# Antibody edits against ribosomal protein L7ae

The target is 50S ribosomal protein L7ae from an unclassified Sulfurihydrogenibium.

Target sequence: MDLEAEKKVVSLLQFAYKSGKLRFGYENLHKLKGRYFLILAKDLSGNTKKNILKLNKFEIYFFKNKQELGKIFGKNNVGVIAVLEDNLGREIKRFLKG

Starting antibody Fv, numbered sequentially along each chain: VH: EVKLEESGGGLVQPGGSMKLSCAASGFTFSDYAMDWVRQSPEKGLEWVAEISDKDFNYAIHYAESVKGRFTVSRDDSKSSVYLQMNSLRAEDTGIYYCSGANYDYWGQGTLVTVSA VL: QVVLTQSPGIMSASPGEKVTITCSASSSVNAMYWFQQKPGTSPKLWIYSTSYLDSGVPARFRGSGSGTSYSLTISRMEAEDAATYYCQQNSGNYATFGGGTKLEIK

Folding the sequences together gives this model.
């Protein structure tokens, strides 16, 4: 992913966060209602990554490390982001695909 | 060692009832949804039912072919999941497996034969 | 409900041959499981999330696909790979399995 696409993804994620369209954390994934895709930190632990993948329910994209993702939202570490797949979410996904 | 053990299968007449049990050990049972999957020579593997964990309020889903006739339940204190089968039909004949932890673990299966 | 159609239903392969098994979905799904089952045993999770091999699965296996078209590939058939393979999806509230592909060694 080039630098311009990366900046675009960061900007769109910040907007989605302010719009209430993100859910955070591994523990809540089985409770999601509606259509979501996932963004996972590249340094997510092997066990957590495997458990999420084994749900077999979501499209999954890897983006940045936990510290960098946390910084986007003014949080500490962020490992797992569920993104509502509305128009904004589809735009985010389009840039994550490259 | 993870272990899932089904029991309660056998021979039953059409229209009859049967209750299957699955006892689990070796993992944190209460953290996972549990599934029943059956298998026959004619249909292969067929998903039957899922019951979610406590955090998801034990949400339940059934295959259309068994809805209204089968009831899934769980008892986390006994690390067990159950399948109550009513109004049984010949097409329900098969090996019934319980499976958990996103299909990582499977029992050996218990045979249910529905025949006159 | 999503119907999964596997092809072929049965096939044979010699040691060293490339094997491809397909799974076609009646509508788009997000990911595909694959299970391996040998006679007299329970199914084993083989591939999850379309392309991830479960622990202990030989590297000669590969999963791929998206949308309505998925496949399992063995780069070089081994005798131990003879088994029945099932695809399965659970993208909604209902899981469905494919009909299975019986793979035999020549």
């Amino acid at each position: 992913m080039d630098l311009e696409a990366e900046k675009k993804v960061v900007s769109l994620l910040q907007f989605a966060y302010k719009s209430g369209k993100l859910r955070f954390g591994y523990e809540n994934l089985h409770k999601l209602k509606g259509r979501y895709f996932l963004i996972l930190a590249k340094d997510l632990s092997g066990n957590t990554k495997k458990n999420i993948l084994k749900l077999n329910k979501f499209e999954i994209y890897f983006f940045k490390n936990k510290q960098e993702l946390g910084k986007i939202f003014g949080k500490n570490n962020v490992g797992v982001i569920a993104v509502l797949e509305d128009n904004l979410g589809r735009e985010i996904k389009r840039f994550l695909k490259g | 060692e993870v272990k899932l053990e089904e029991s309660g299968g056998g021979l039953v007449q059409p229209g009859g009832s049967m209750k299957l049990s699955c006892a689990a050990s070796g993992f944190t049972f209460s953290d996972y949804a549990m599934d029943w999957v059956r298998q026959s020579p004619e249909k292969g593997l067929e998903w039957v039912a899922e019951i979610s964990d406590k955090d998801f309020n034990y949400a339940i889903h059934y295959a259309e072919s068994v809805k209204g006739r089968f009831t899934v339940s769980r008892d986390d204190s006994k690390s067990s999941v159950y399948l109550q089968m009513n109004s049984l039909r010949a097409e329900d004949t098969g090996i019934y497996y319980c499976s958990g932890a996103n299909y990582d673990y499977w029992g050996q299966g218990t045979l249910v034969t529905v025949s006159a | 409900q999503v119907v999964l159609t596997q092809s072929p239903g049965i096939m044979s392969a010699s040691p060293g041959e490339k094997v491809t098994i397909t799974c076609s979905a009646s509508s788009s799904v997000n990911a595909m499981y694959w299970f391996q089952q040998k006679p007299g045993t329970s199914p084993k999770l083989w591939i999850y999330s379309t392309s991830y091999l479960d622990s202990g699965v030989p590297a000669r296996f590969r999963g791929s696909g998206s949308g309505t078209s998925y496949s399992l590939t063995i780069s070089r058939m081994e005798a131990e790979d003879a088994a029945t393979y099932y695809c399965q999806q659970n993208s909604g509230n209902y899981a469905t399995f494919g009909g299975g592909t019986k793979l035999e060694i020549k």

Every structure and verdict here comes from computation, and no affinity has been measured.

## The light-chain face and neighboring heavy loops

Heavy Asn102 in CDR-H3 touches target Lys54 and Leu55. Light framework Tyr48 lies against target Lys50, Leu53 and Lys54, and light Tyr52 in CDR-L2 against Leu53. Would you expect heavy N102Y + light Y48F + light Y52E to destabilise the complex?

Prediction: yes, severely. No reliable binding arrangement emerges. A carboxylate may sit poorly against hydrophobic target Leu53, but the edits cannot be judged separately.

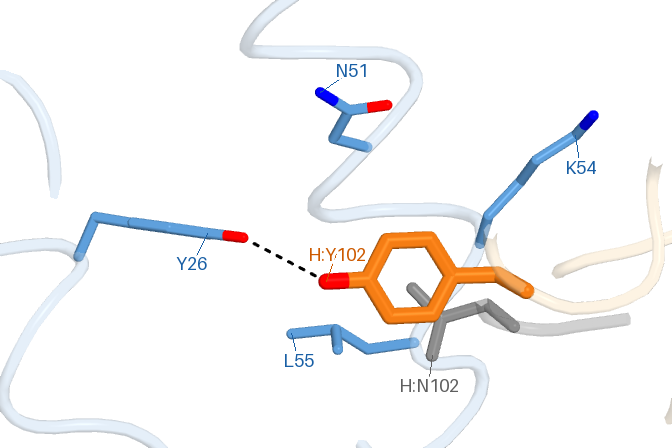
Heavy N102Y near target Lys54 and Leu55, with the old side chain gray, the new one orange and target residues blue. Dashes in these pictures mark polar contacts in a single prediction; the description keeps to bonds found in a majority of the models.

Heavy Phe56 in CDR-H2 touches target His30 and Lys31. Light Asn30 in CDR-L1 hydrogen-bonds to the backbone of target Lys57 and touches Phe58. Would ordering heavy F56M + light N30V + light Y48E give me a better binder?

Prediction: no, a much worse one, with no dependable pose. Valine's side chain cannot hydrogen-bond, and glutamate lacks the ring light Tyr48 lays against the target helix; either could matter.

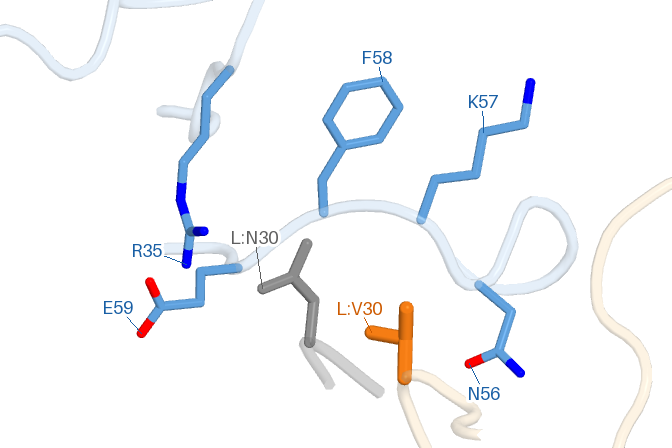
Light N30V near target Arg35, Lys57 and Phe58.

Light Ser49 in CDR-L2 touches target Leu53 and makes a backbone hydrogen bond with Asn56. Gain, loss or no change from heavy F56Q + light N30Y + light S49V?

Prediction: a large loss. The model cannot place the antibody with confidence. Both light edits add bulk at close polar contacts, so crowding is plausible.

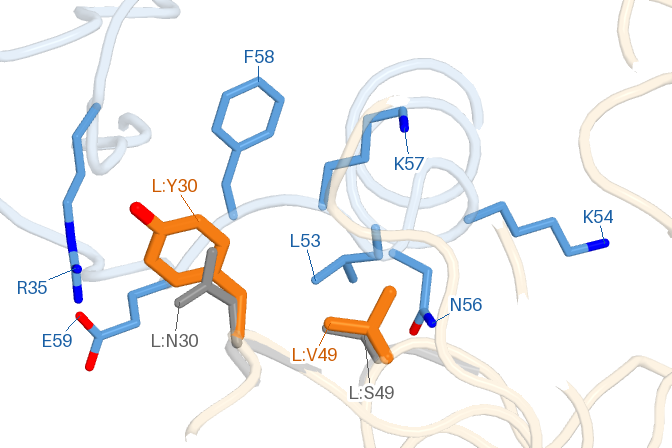
Light N30Y + S49V overlaid on the earlier pose, near target Leu53, Asn56 and Lys57.

Light Gly92 in CDR-L3 only grazes target Lys57, while light Tyr48 and Ser49 share target Leu53. Would you expect light Y48K + S49K + G92T to destabilise the complex?

Prediction: yes, greatly, leaving the pose uncertain. The new lysines would face a lysine-rich helix, where repulsion is likely.

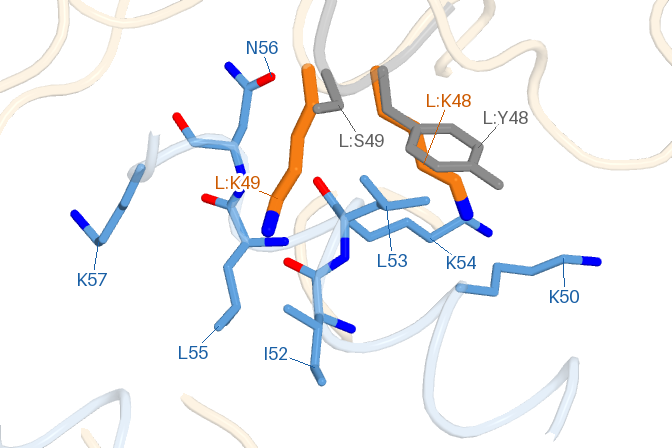
Light Y48K + S49K overlaid on the earlier pose, near target Lys50, Leu53 and Lys54.

Light Asn90 in CDR-L3 hydrogen-bonds with target Asn56 and the backbone at Leu55, and makes a backbone hydrogen bond with Lys57, which light Asn30 also holds. Would ordering light N30H + N90H give me a better binder?

Prediction: no, a far worse one, without a settled interface. Histidine can hydrogen-bond, but its ring probably cannot reproduce the amides' geometry.

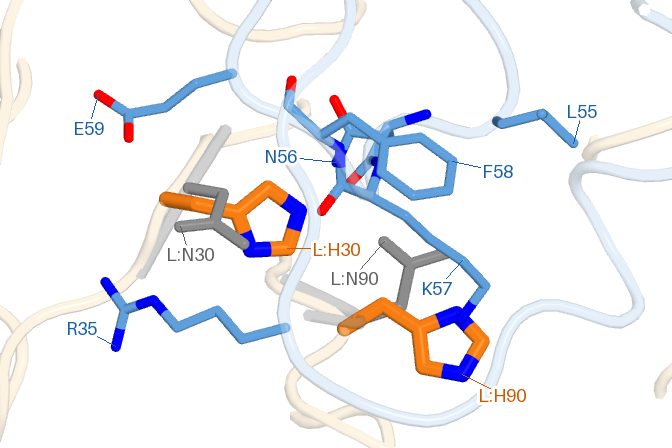
Light N30H + N90H overlaid on the earlier pose, near target Leu55 through Phe58.

## Around target Lys54 and Asn56

Heavy Asp104 in CDR-H3 forms a salt bridge with target Lys54. Gain, loss or no change from heavy D104N?

Prediction: a large loss from this edit alone, with no trustworthy pose. Asparagine keeps the shape, so in these surroundings the cost may be the lost charge or the amide's different hydrogen bonding.

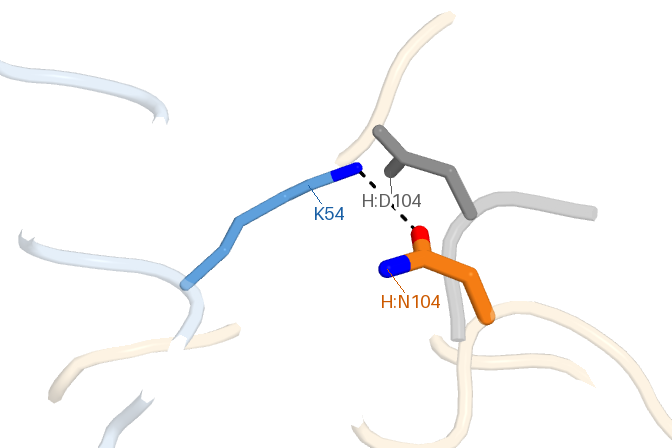
Heavy D104N beside target Lys54.

In CDR-L1, light Ala31 and Tyr33 both touch target Asn56, and Tyr33 hydrogen-bonds to the backbone of Lys54. Would you expect light A31F + Y33V to destabilise the complex?

Prediction: yes, strongly. No convincing arrangement remains. Phenylalanine may overfill alanine's space, while valine has neither tyrosine's reach nor its hydroxyl.

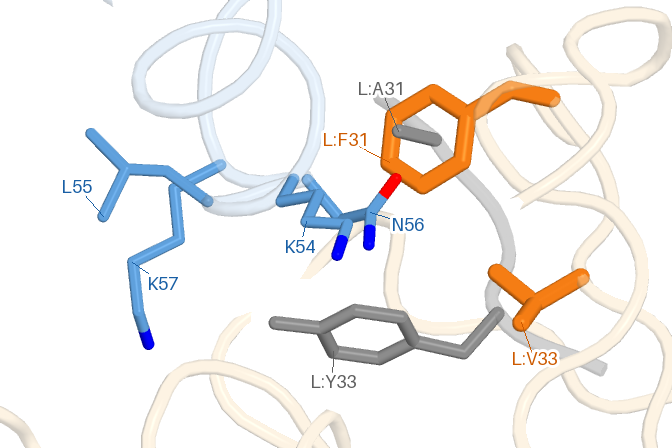
Light A31F + Y33V near target Lys54 and Asn56.

Heavy Asp55 in CDR-H2 brushes target His30 and Lys31, heavy Asn102 meets target Lys54 and Leu55, and light Asp54 in CDR-L2 forms a salt bridge with that lysine. Would ordering heavy D55W + heavy N102W + light D54Y give me a better binder?

Prediction: no, a much worse one that finds no clear placement. Trading acids for bulky rings probably suits this positive surface poorly.

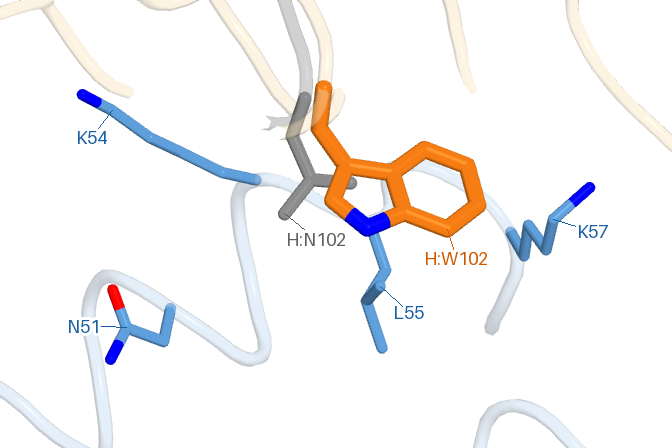
Heavy N102W overlaid on the earlier pose, near target Lys54 and Leu55.

Light Tyr48 and Tyr52 both lean on target Leu53, away from heavy Asp55's slight contacts. Gain, loss or no change from heavy D55F + light Y48F + light Y52L?

Prediction: a large loss, with the pose unresolved. Hydrophobic replacements apparently do not suffice, though the missing heavy-chain acid could also be responsible.

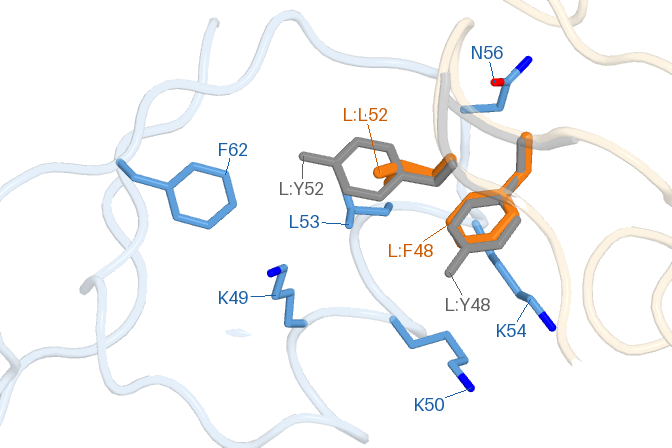
Light Y48F + Y52L overlaid on the earlier pose, near target Lys50, Leu53 and Lys54.

Light Tyr33, Tyr48 and Tyr52 together cover the target from Lys50 to Asn56. Would you expect light Y33T + Y48P + Y52W to destabilise the complex?

Prediction: yes, severely, and no credible interface forms. Threonine is probably too short to reach the target backbone, and proline may distort the framework.

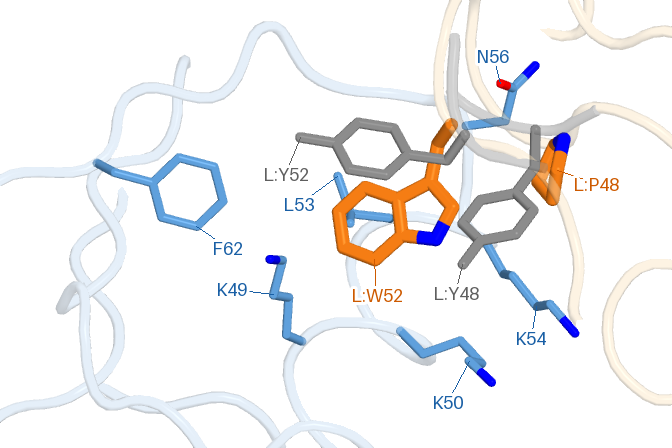
Light Y48P + Y52W overlaid on the earlier pose, near target Lys50, Leu53 and Lys54.

## The heavy loops and CDR-L3

Heavy Asn57 in CDR-H2 has no lasting target contact, heavy Asn102 touches target Lys54 and Leu55, and light Gly92 skims target Lys57. Would ordering heavy N57G + heavy N102Y + light G92E give me a better binder?

Prediction: yes, a better binder, and it becomes the best design so far. Heavy Tyr102 keeps the same partners, perhaps covering them more fully, while heavy Gly57 and light Glu92 make no persistent contact. Heavy Phe56 exchanges target Lys31 for Tyr26 and Leu55, and light Asn30 now also rests against target Lys57. No single edit can take the credit, but heavy N102Y, also present in the first design, is evidently compatible with a predicted gain.

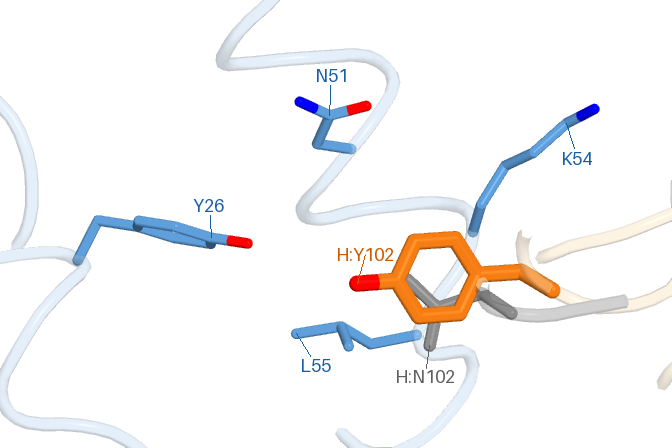
Heavy N102Y near target Tyr26, Lys54 and Leu55.

Heavy Phe56 now touches target Tyr26, His30 and Leu55. Gain, loss or no change from heavy F56K?

Prediction: a gain, and the edit is carried forward. The lysine retains only target His30. Elsewhere, light Leu45 reaches target Lys54, and light Glu92 makes a backbone hydrogen bond with target Lys57. The lysine's own contacts do not explain the gain; the antibody may settle slightly differently.

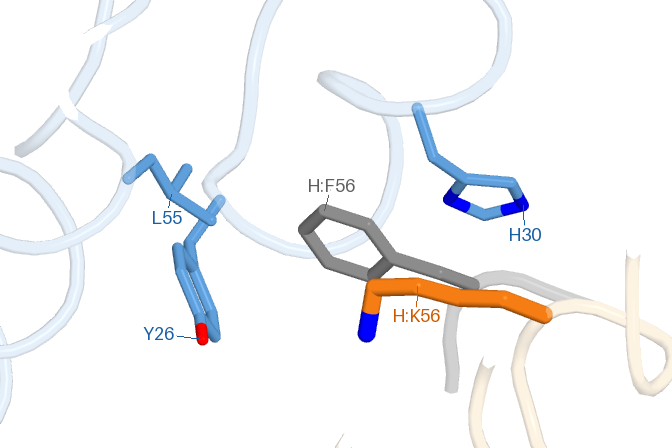
Heavy F56K near target Tyr26, His30 and Leu55.

Light Glu92 has that backbone hydrogen bond with target Lys57. Would you expect light E92G, restoring the original residue, to destabilise the complex?

Prediction: no, stability likely stays about the same. Glycine keeps the bond, and heavy Asp104 adds close contact with target Lys54. The glutamate side chain seems dispensable, though it remains in the best design so far.

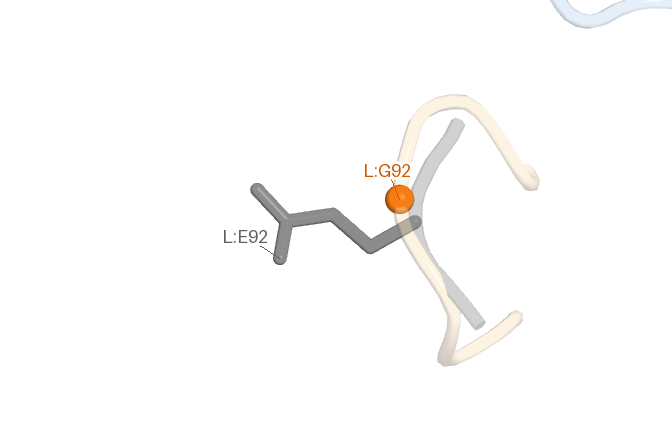
Light E92G, with no target residue near enough to draw.

## CDR-L2, CDR-L3 and CDR-H3

Light Tyr52 still rests on target Leu53, and light Gln88 in CDR-L3 just reaches target Asn56. Would ordering light Y52K + Q88Y give me a better binder?

Prediction: no, a far worse one, with no assured pose. Lysine may be a poor cover for leucine, or the new tyrosine may crowd CDR-L3.

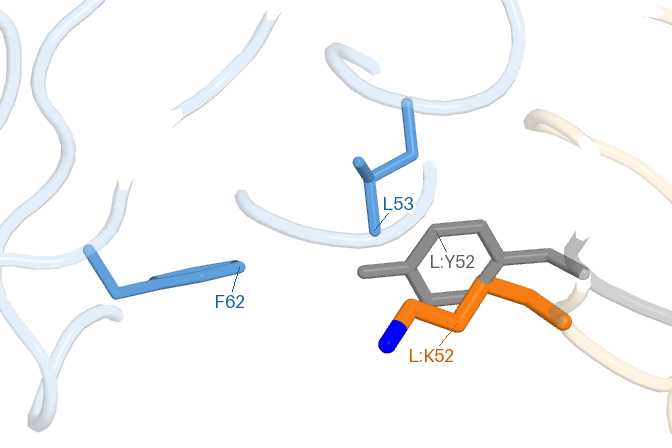
Light Y52K near target Leu53 and Phe62.

Heavy Asp104 and light Asp54 each form a salt bridge with target Lys54. Gain, loss or no change from heavy D104T + light D54E?

Prediction: a gain, and both edits are kept. Heavy Thr104 hydrogen-bonds to target Lys54 and light Glu54 maintains the salt bridge, while light Leu45 loses contact. The longer acid may reach the lysine better, but neither edit is tested alone. Despite the D104N result, heavy position 104 apparently need not be charged in this changed setting.

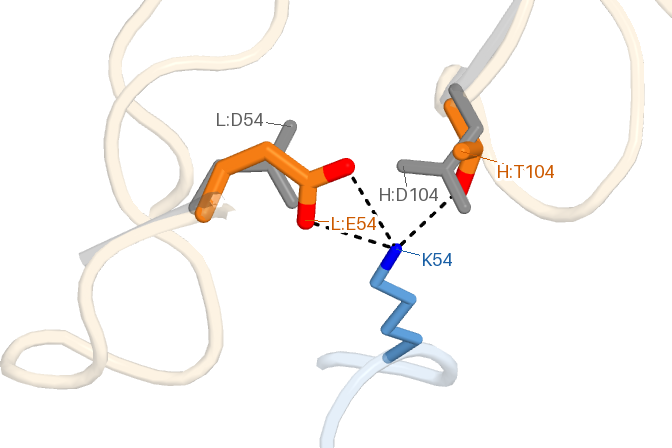
Heavy D104T + light D54E around target Lys54.

Heavy Tyr102 covers target Lys54 and Leu55, and light Asn90 hydrogen-bonds along target Leu55 to Lys57. Would you expect heavy Y102S + light N90L to destabilise the complex?

Prediction: yes, greatly, with no reliable pose. Serine offers little surface and leucine lacks an amide, so either could be responsible.

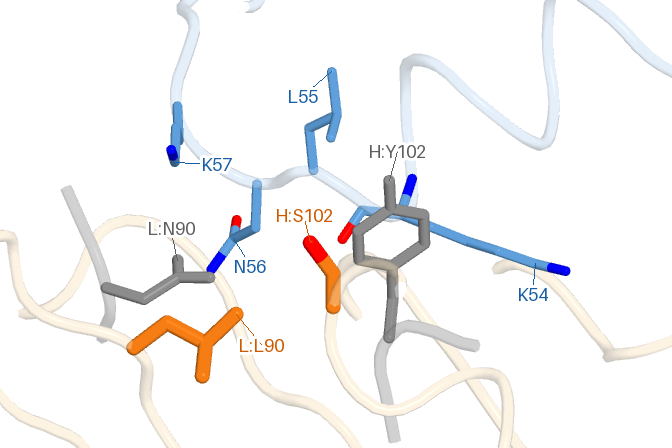
Heavy Y102S + light N90L near target Lys54 through Lys57.

## The whole interface

The best design overall carries heavy F56K + N57G + N102Y + D104T and light D54E + G92E. It is predicted to bind far better than the start, with a confidently modelled interface.

Final sequence: VH: EVKLEESGGGLVQPGGSMKLSCAASGFTFSDYAMDWVRQSPEKGLEWVAEISDKDKGYAIHYAESVKGRFTVSRDDSKSSVYLQMNSLRAEDTGIYYCSGAYYTYWGQGTLVTVSA VL: QVVLTQSPGIMSASPGEKVTITCSASSSVNAMYWFQQKPGTSPKLWIYSTSYLESGVPARFRGSGSGTSYSLTISRMEAEDAATYYCQQNSENYATFGGGTKLEIK

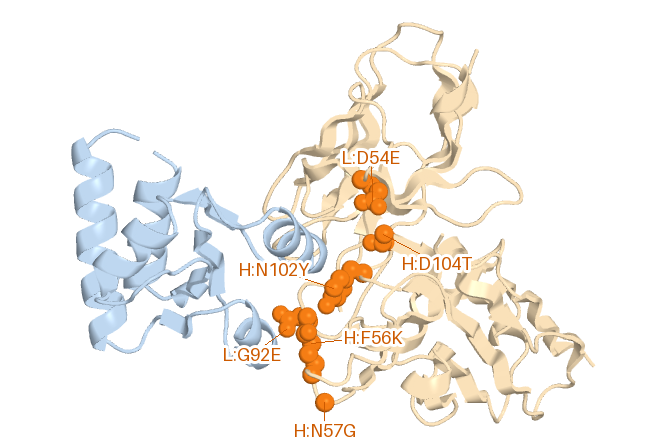
The final complex, with the target pale blue, the antibody pale orange and changed side chains as orange spheres.

The predictions favor a binder centered on target Leu53 to Lys57. Target Lys54 suits an acid at light 54, a hydrogen-bonding partner such as threonine at heavy 104, and tyrosine at heavy 102, which also covers Leu55. Target Leu53 is best served by light Tyr48, Ser49 and Tyr52.

Along the target backbone and Asn56, they favor keeping light Asn30, Tyr33 and Asn90 for hydrogen bonds, with a small residue at light 31. Light Asn30 also bonds to target Arg35 in the final model. At the edge, lysine is preferred to phenylalanine at heavy 56, and light 92 accepts glycine or glutamate.

They argue against lysines facing the target's lysine-rich helix, extra bulk at close polar contacts, and replacing the light-chain tyrosines and asparagines at the interface. These cautions come from combined edits, so each is less certain on its own.